# Editing an antibody against the PH domain of diacylglycerol kinase delta

The antibody Fv covered a patch of strands and loops on the PH domain of mouse diacylglycerol kinase delta, where isoleucines and a tyrosine lay among basic and acidic side chains. All structures and changes in binding described here were computed, and none was measured.

Target sequence: TILKEGMLTKQNNSFQRSKRRYFKLRGRTLYYAKTAKSIIFDEVDLTDASVAESSTKNVNNSFTVITPCRKLILCADNRKEMEDWIAALKTVQN

Starting design: VH: QVQLQQSAAELARPGASVKMSCKASGYTASHRHIHWVKQRPGQGLEWIGYIMWFDGFAEYNQNFKDKTTLTADKSSSTAYMQLNSLTSEDSAVYYCARANYRGLLEYWGQGTLVTVSA VL: DIVLTQSPASLAVSLGQRATISCRASESLVFDGDDDFNWFQQTPGQPPKLLIYGASNLASGVPARFSGSGSGTDFSLNIHPMEEDDTAMYFCQQSFGLPFTFGGGTKLEIK

Predicted starting complex, target first:
């Protein structure tokens, strides 16, 4: 069962530009793909993850998901969506 | 280097079920998805779905959602496909394929022939 | 579902000449500047073999006489010069969206 899904802007900590990705939260795993209709090409295990709002100059509605292996910086389309994502992610991280 | 070994041909009666396997070797310790594809004799290719090794998450072609069940055993590097309620329309060769690092279907098994007859 | 319309269904080409196979997608296959469109070859009794990915990139081990072109919705596979080993079925395939779909196939033969 999908707990939450939708498009988010994904930023890496590299020099690569931000990319739009379609995310699906299921169980304790966050999956993502190019679009809603695309094959899932990556997954993030949320065991021991932390989730927190993040903001930088000129980037609103940003939050960070940190796991032992990865750091994801994600931007929602608006504050409501960001808050909904953070709430959903915090529900499964424990 | 990467190899997919599929189980032997199946001969089954209408209404039965069969379960076939696809054992991955080579770089199969990686977390690449296993896809399944149907090909009826002398006909084209139909994508059935794929399964992820991590937690067994699968996505199906709607046409196969009620016909097939995909499972995977990460410890043995083996993926499985079960076909239920067999009819003559299920007589086909079934391929497993593993995506390469780009997500492309580069590595294919040899196919498992399923023949459904009375 | 994304429909791939492949033409011709059958093609006979003299040894050494050029074979051209076309595939049209029911919607654009471009995402983030790349075409999620591929070509496969299948000889009798064998699994499909990836020939071209991303519309125009040769897969590993594929001879340079194979080439792909096109973008968006219209794509072509070109074989020049035609050789005996190229007698096979050819399928286009999209990996843009689920379900993955294939074209109906083109049977290519030596004339």
């Amino acid at each position: 069962t999908i707990l939450k899904e939708g498009m988010l802007t994904k930023q890496n900590n590299s020099f690569q530009r931000s990319k739009r990705r379609y995310f699906k939260l299921r169980g304790r795993t966050l999956y993502y793909a190019k679009t809603a209709k695309s094959i899932i090409f990556d997954e993030v295990d949320l065991t021991d993850a932390s989730v927190a709002e993040s903001s930088t100059k000129n980037v609103n509605n940003s939050f960070t998901v940190i796991t032992p292996c990865r750091k994801l910086i994600l931007c929602a389309d608006n504050r409501k969506e960001m808050e909904d994502w953070i709430a959903a992610l915090k529900t499964v991280q424990n | 280097q990467v190899q997919l070994q599929q189980s032997a041909a199946e001969l089954a009666r209408p209404g039965a079920s069969v379960k076939m396997s696809c054992k991955a070797s080579g770089y199969t310790a990686s977390h690449r998805h296993i896809h399944w594809v149907k090909q009826r004799p002398g006909q084209g290719l139909e994508w059935i779905g794929y399964i992820m090794w991590f937690d067994g998450f699968a996505e199906y072609n709607q046409n196969f959602k009620d016909k097939t069940t995909l499972t995977a055993d990460k410890s043995s590097s083996t993926a499985y496909m079960q076909l239920n309620s067999l009819t003559s329309e299920d007589s086909a060769v079934y391929y497993c394929a593993r995506a390469n690092y780009r997500g492309l279907l580069e590595y294919w098994g040899q196919g498992t022939l399923v023949t459904v007859s009375a | 579902d994304i429909v791939l319309t492949q033409s011709p269904a059958s093609l006979a080409v003299s040894l050494g000449q050029r074979a051209t196979i076309s595939c049209r997608a029911s919607e654009s296959l471009v995402f983030d500047g790349d075409d999620d469109f591929n070509w496969f070859q299948q000889t009798p009794g064998q699994p499909p073999k990836l020939l071209i990915y991303g519309a125009s990139n040769l897969a590993s081990g594929v001879p340079a006489r194979f080439s792909g072109s096109g973008s968006g919705t219209d794509f072509s596979l070109n074989i020049h010069p035609m050789e005996e080993d190229d007698t096979a079925m050819y399928f286009c395939q999209q990996s843009f969206g689920l379900p993955f779909t294939f074209g109906g196939g083109t049977k290519l033969e030596i004339k």

Numbering is sequential along each chain, with no antibody scheme applied. Initially, the heavy chain's CDR-H2 loop lay against target Tyr31, Ile39, Ile40 and nearby charges. On the light chain, CDR-L1 met target Lys34 and Thr35, while CDR-L3 followed target Lys37 to Ile39.

## Trial 1: heavy F54Y and light F96Y

Heavy F54Y with light F96Y underperformed the starting design in silico. Heavy Phe54 had rested against target Glu43 and Asp45, and the backbone of light Phe96 had hydrogen-bonded to target Ser38. Each edit added only a hydroxyl, but the complex could not be modelled reliably, leaving the cause unknown.

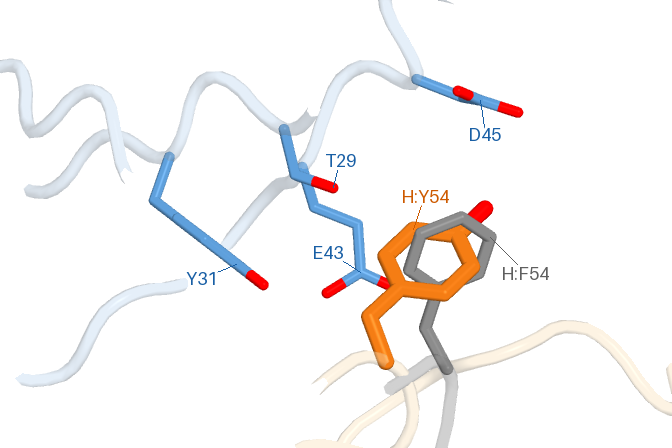
Heavy F54Y near target Glu43 and Asp45, with the old side chain gray, the new one orange and target residues blue. Here and below, any dashes link polar atoms that lie close in one sampled model; only those that persist from model to model count as bonds in the text.

## Trial 2: light G97E

Light G97E outperformed the starting design in silico and was kept. In CDR-L3, glycine had only grazed target Lys37 and Ser38, whereas glutamate lay against Lys37. Added surface and a complementary charge probably helped, although no salt bridge appeared.

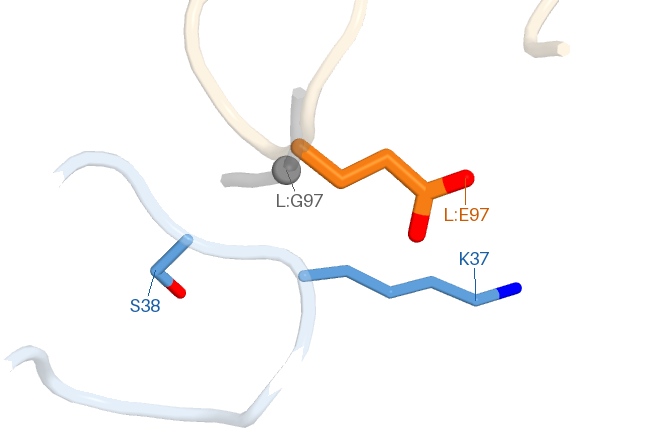
Light G97E beside target Lys37 and Ser38.

## Trial 3: heavy F57V and light D36E

Together, heavy F57V and light D36E greatly underperformed the best design so far in silico. Heavy Phe57 had contacted target Ile2, Lys24, Arg26, Tyr31 and Ile40, while light Asp36 had formed a salt bridge with target Lys34. Losing the broad ring was a plausible cause, but no dependable structure emerged and the edits were not separated.

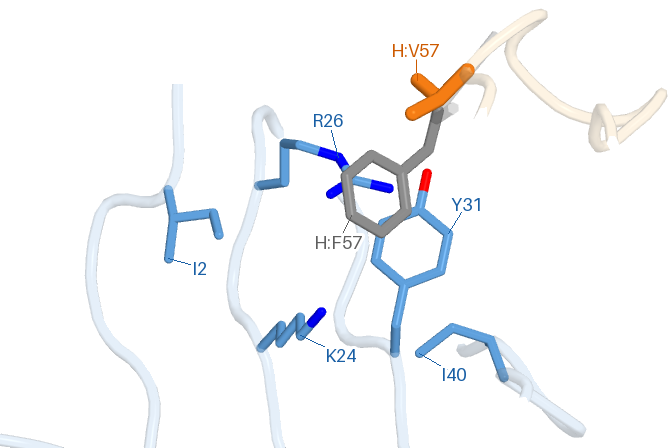
Heavy F57V among target Ile2, Lys24, Arg26, Tyr31 and Ile40.

## Trial 4: heavy F57T and light F31M

The pairing of heavy F57T and light F31M underperformed in silico. Of the ring's target partners, heavy Thr57 retained only Arg26, while light Met31 preserved contact with target Lys34 and Thr35. Heavy His33 shifted from target Ile39 to Ile40, losing its hydrogen bond, and light Asp32 gained a salt bridge to target Arg21. Reduced packing at heavy position 57 seemed the likeliest cost.

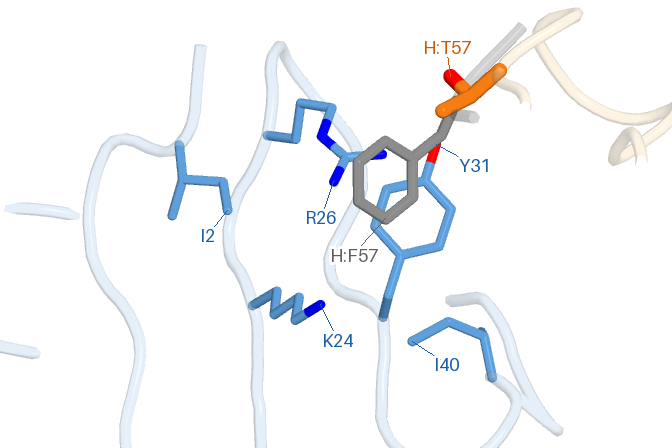
Heavy F57T near target Arg26, Tyr31 and Ile40.

## Trial 5: heavy F54R and light F100W

With heavy F54R and light F100W, the Fv outperformed the best design so far in silico, and both edits were carried forward. Heavy Phe54 had been touching target Thr29 and Asp45; arginine kept Thr29 and formed salt bridges with target Glu43 and Asp45. Light Trp100 covered target Ile39, as phenylalanine had. Charge pairing offered a natural explanation, though the larger ring may also have contributed.

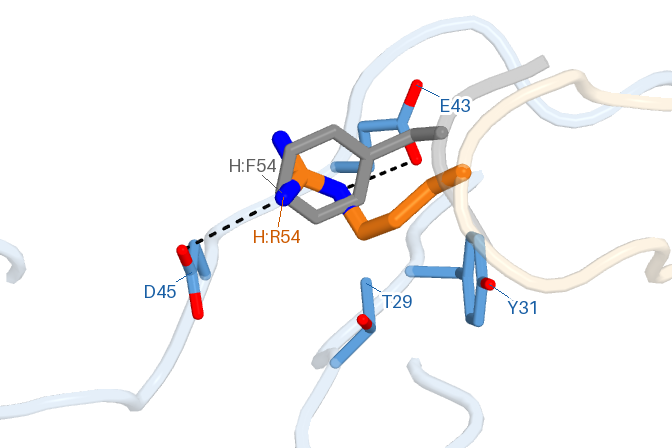
Heavy F54R beside target Thr29, Glu43 and Asp45.

## Trial 6: heavy F57W and light W100F

Heavy F57W, combined with the reversal light W100F, underperformed in silico. Heavy Trp57 reached target Ile2 and Arg26 but lost Lys24, Tyr31 and Ile40, suggesting that a bigger ring fitted poorly. Light Phe100 still met target Ile39, but light Leu98 lost its packing against target Lys37, so either edit could have mattered.

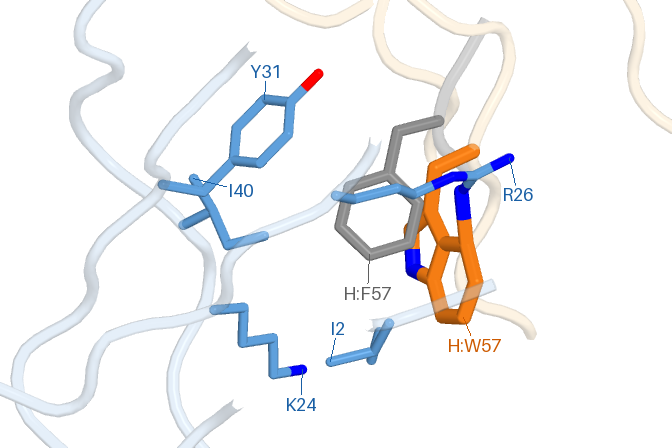
Heavy F57W near target Ile2, Arg26 and Tyr31.

## Trial 7: light D32E

Light D32E roughly matched the best design so far in silico and was set aside. In CDR-L1, aspartate had scarcely reached target Lys19, while the longer glutamate formed salt bridges with target Lys19 and Arg21. Such pairs may gain little because charged groups must shed water to meet.

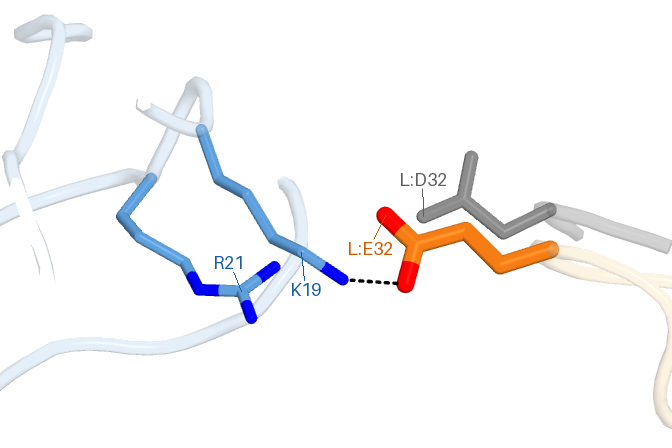
Light D32E beside target Lys19 and Arg21.

## Trial 8: heavy A99L

Heavy A99L made no clear difference in silico and was not kept. This CDR-H3 alanine had lacked any consistent target contact, and leucine merely brushed target Ile39, probably burying too little surface to matter.

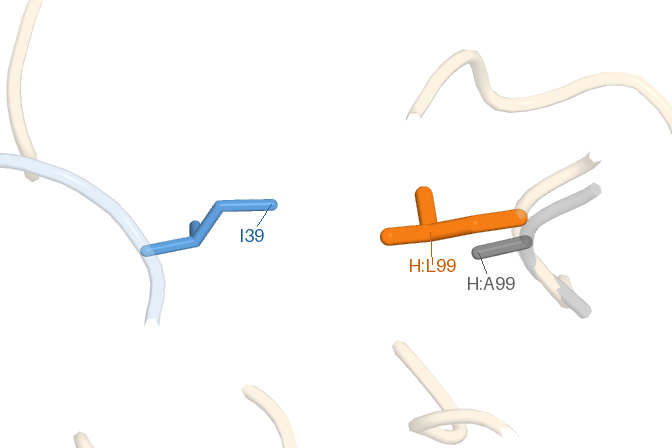
Heavy A99L near target Ile39.

## Trial 9: heavy F57S

On its own, heavy F57S underperformed in silico. Serine hydrogen-bonded to target Arg26 but gave up the ring's packing across target Ile2, Lys24, Arg26, Tyr31 and Ile40. This isolated edit suggested that a small polar group could not replace broad nonpolar contact.

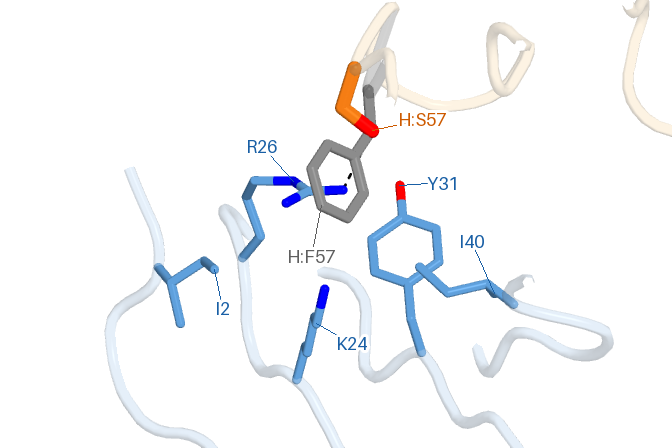
Heavy F57S near target Lys24, Arg26 and Tyr31.

## Trial 10: heavy D55T and light F96V

Heavy D55T plus light F96V came out about level in silico, and neither was retained. Heavy Thr55 lost aspartate's salt bridge to target Arg26 but kept the hydrogen bond to target Tyr31 and leaned against that residue. Light position 96 still only skimmed target Ser38. New salt bridges from heavy Arg32 to target Asp42 and Glu43 may have offset both the missing bridge and reduced packing on target Thr29 and Ile40.

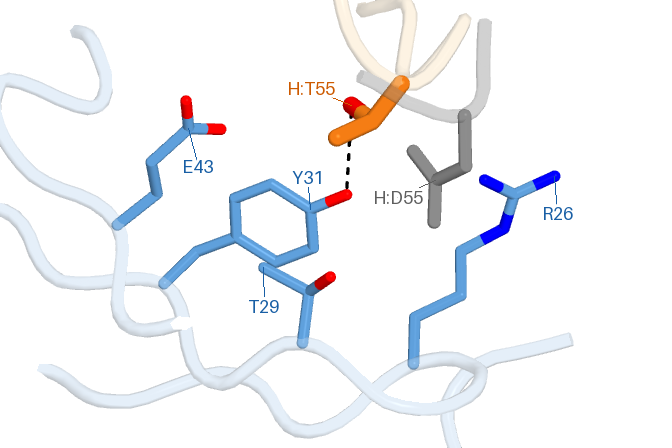
Heavy D55T beside target Arg26 and Tyr31.

## Trial 11: heavy F57Y and light D32E

The variant with heavy F57Y and light D32E ran about even in silico with the best design so far, which stayed in place. Heavy Tyr57 kept target Ile2, Arg26 and Ile40, lost Tyr31 and hydrogen-bonded to Lys24. Light Glu32 paired with target Lys19. A similarly sized ring apparently preserved enough of the fit.

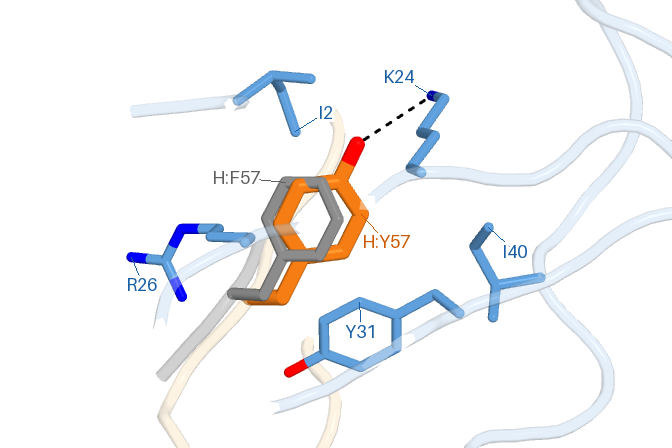
Heavy F57Y among target Ile2, Lys24, Arg26 and Ile40.

## Trial 12: heavy R54G and light L98Y

Heavy R54G and light L98Y underperformed by a wide margin in silico. Glycine removed the side chain that had bridged target Glu43 and Asp45. Tyrosine replaced a leucine that had nestled along target Lys37 to Ile39, hydrogen-bonding backbone to backbone with Lys37. Lost charge or crowding could have been responsible, but the Fv's placement was too uncertain to tell.

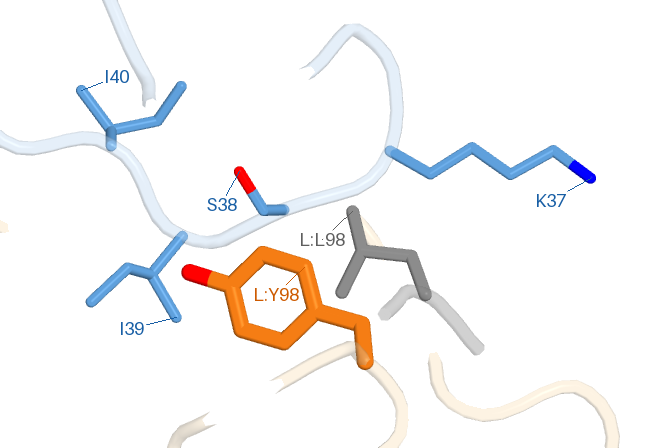
Light L98Y beside target Lys37, Ser38 and Ile39.

## Trial 13: heavy F57D and light D32E

In silico, heavy F57D with light D32E underperformed. Heavy Asp57 touched only target Arg26, while light Glu32 bridged target Lys19 and Arg21. Since light D32E alone had been neutral, losing the ring was the probable cause, even with an acid placed beside basic residues.

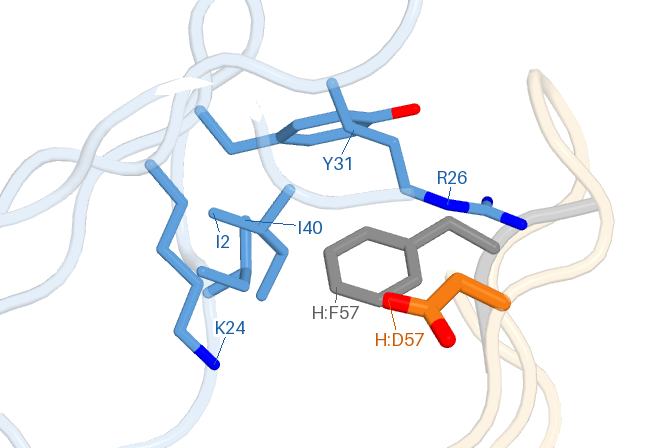
Heavy F57D near target Lys24, Arg26 and Ile40.

## Trial 14: heavy D55N and light W100E

The design carrying heavy D55N and light W100E underperformed in silico. Heavy Asn55 hydrogen-bonded to target Tyr31 and Glu43 but lacked the salt bridge to Arg26, and heavy Arg54 lost target Thr29 and its bridge to Asp45. Light Glu100 hardly reached target Ile39, which tryptophan had covered. A charge probably suited that nonpolar partner poorly, though neither edit was tested alone.

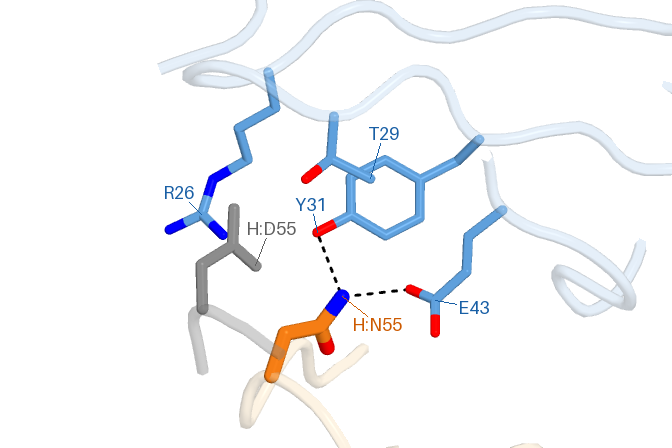
Heavy D55N among target Arg26, Tyr31 and Glu43.

## Trial 15: light F31L and light D32E

Light F31L with light D32E outperformed the best design so far in silico, and both were kept. Light Leu31 held target Lys34 but released Thr35. Light Glu32 formed salt bridges with target Lys19 and Arg21 and also lay against Lys34, while heavy His33 lost its hydrogen bond to target Ile40. Because light D32E alone had changed little, the gain presumably came from leucine or from the combination.

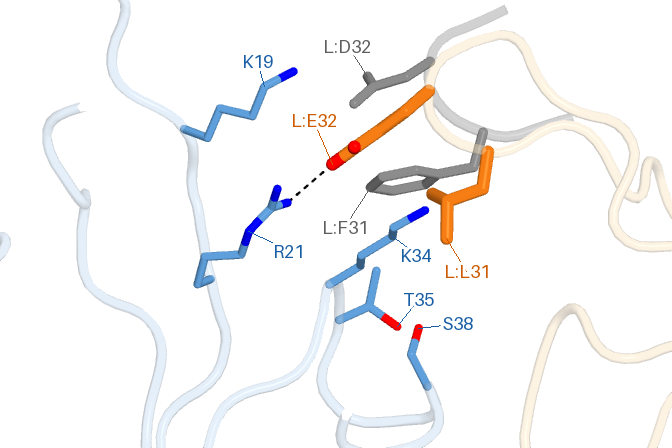
Light F31L and D32E near target Lys19, Arg21, Lys34 and Thr35.

## The resulting design

The best design overall carried heavy F54R and light F31L, D32E, G97E and F100W. It far outperformed the start in silico, with a confidently predicted interface.

Final design: VH: QVQLQQSAAELARPGASVKMSCKASGYTASHRHIHWVKQRPGQGLEWIGYIMWRDGFAEYNQNFKDKTTLTADKSSSTAYMQLNSLTSEDSAVYYCARANYRGLLEYWGQGTLVTVSA VL: DIVLTQSPASLAVSLGQRATISCRASESLVLEGDDDFNWFQQTPGQPPKLLIYGASNLASGVPARFSGSGSGTDFSLNIHPMEEDDTAMYFCQQSFELPWTFGGGTKLEIK

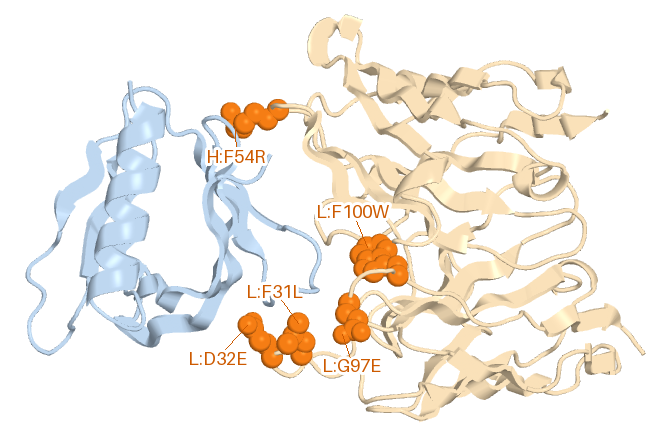
The final complex, with the target pale blue, the binder pale orange and changed side chains as orange spheres.

## What this target wants from a binder

On the heavy chain, the predictions favored phenylalanine at position 57, spanning target Ile2, Lys24, Arg26, Tyr31 and Ile40, with tyrosine apparently tolerated. Complementary charges surrounded it: heavy Arg54 faced target Glu43 and Asp45, while heavy Asp55 and Glu59 met target Arg26 and Lys24, respectively.

Target Ile39 and Ile40 were covered by aromatic or nonpolar side chains: heavy His33, Tyr50 and Met52, and light Leu98 and Trp100. The predictions also favored light Glu97 beside target Lys37, and light Leu31 together with Glu32 near target Lys19, Arg21 and Lys34.

They argued against small residues or tryptophan at heavy position 57. On the weaker evidence of paired edits, they also disfavored glycine at heavy 54, tyrosine at light 98 and an acid at light 100. Extra salt bridges alone did not guarantee better predicted binding.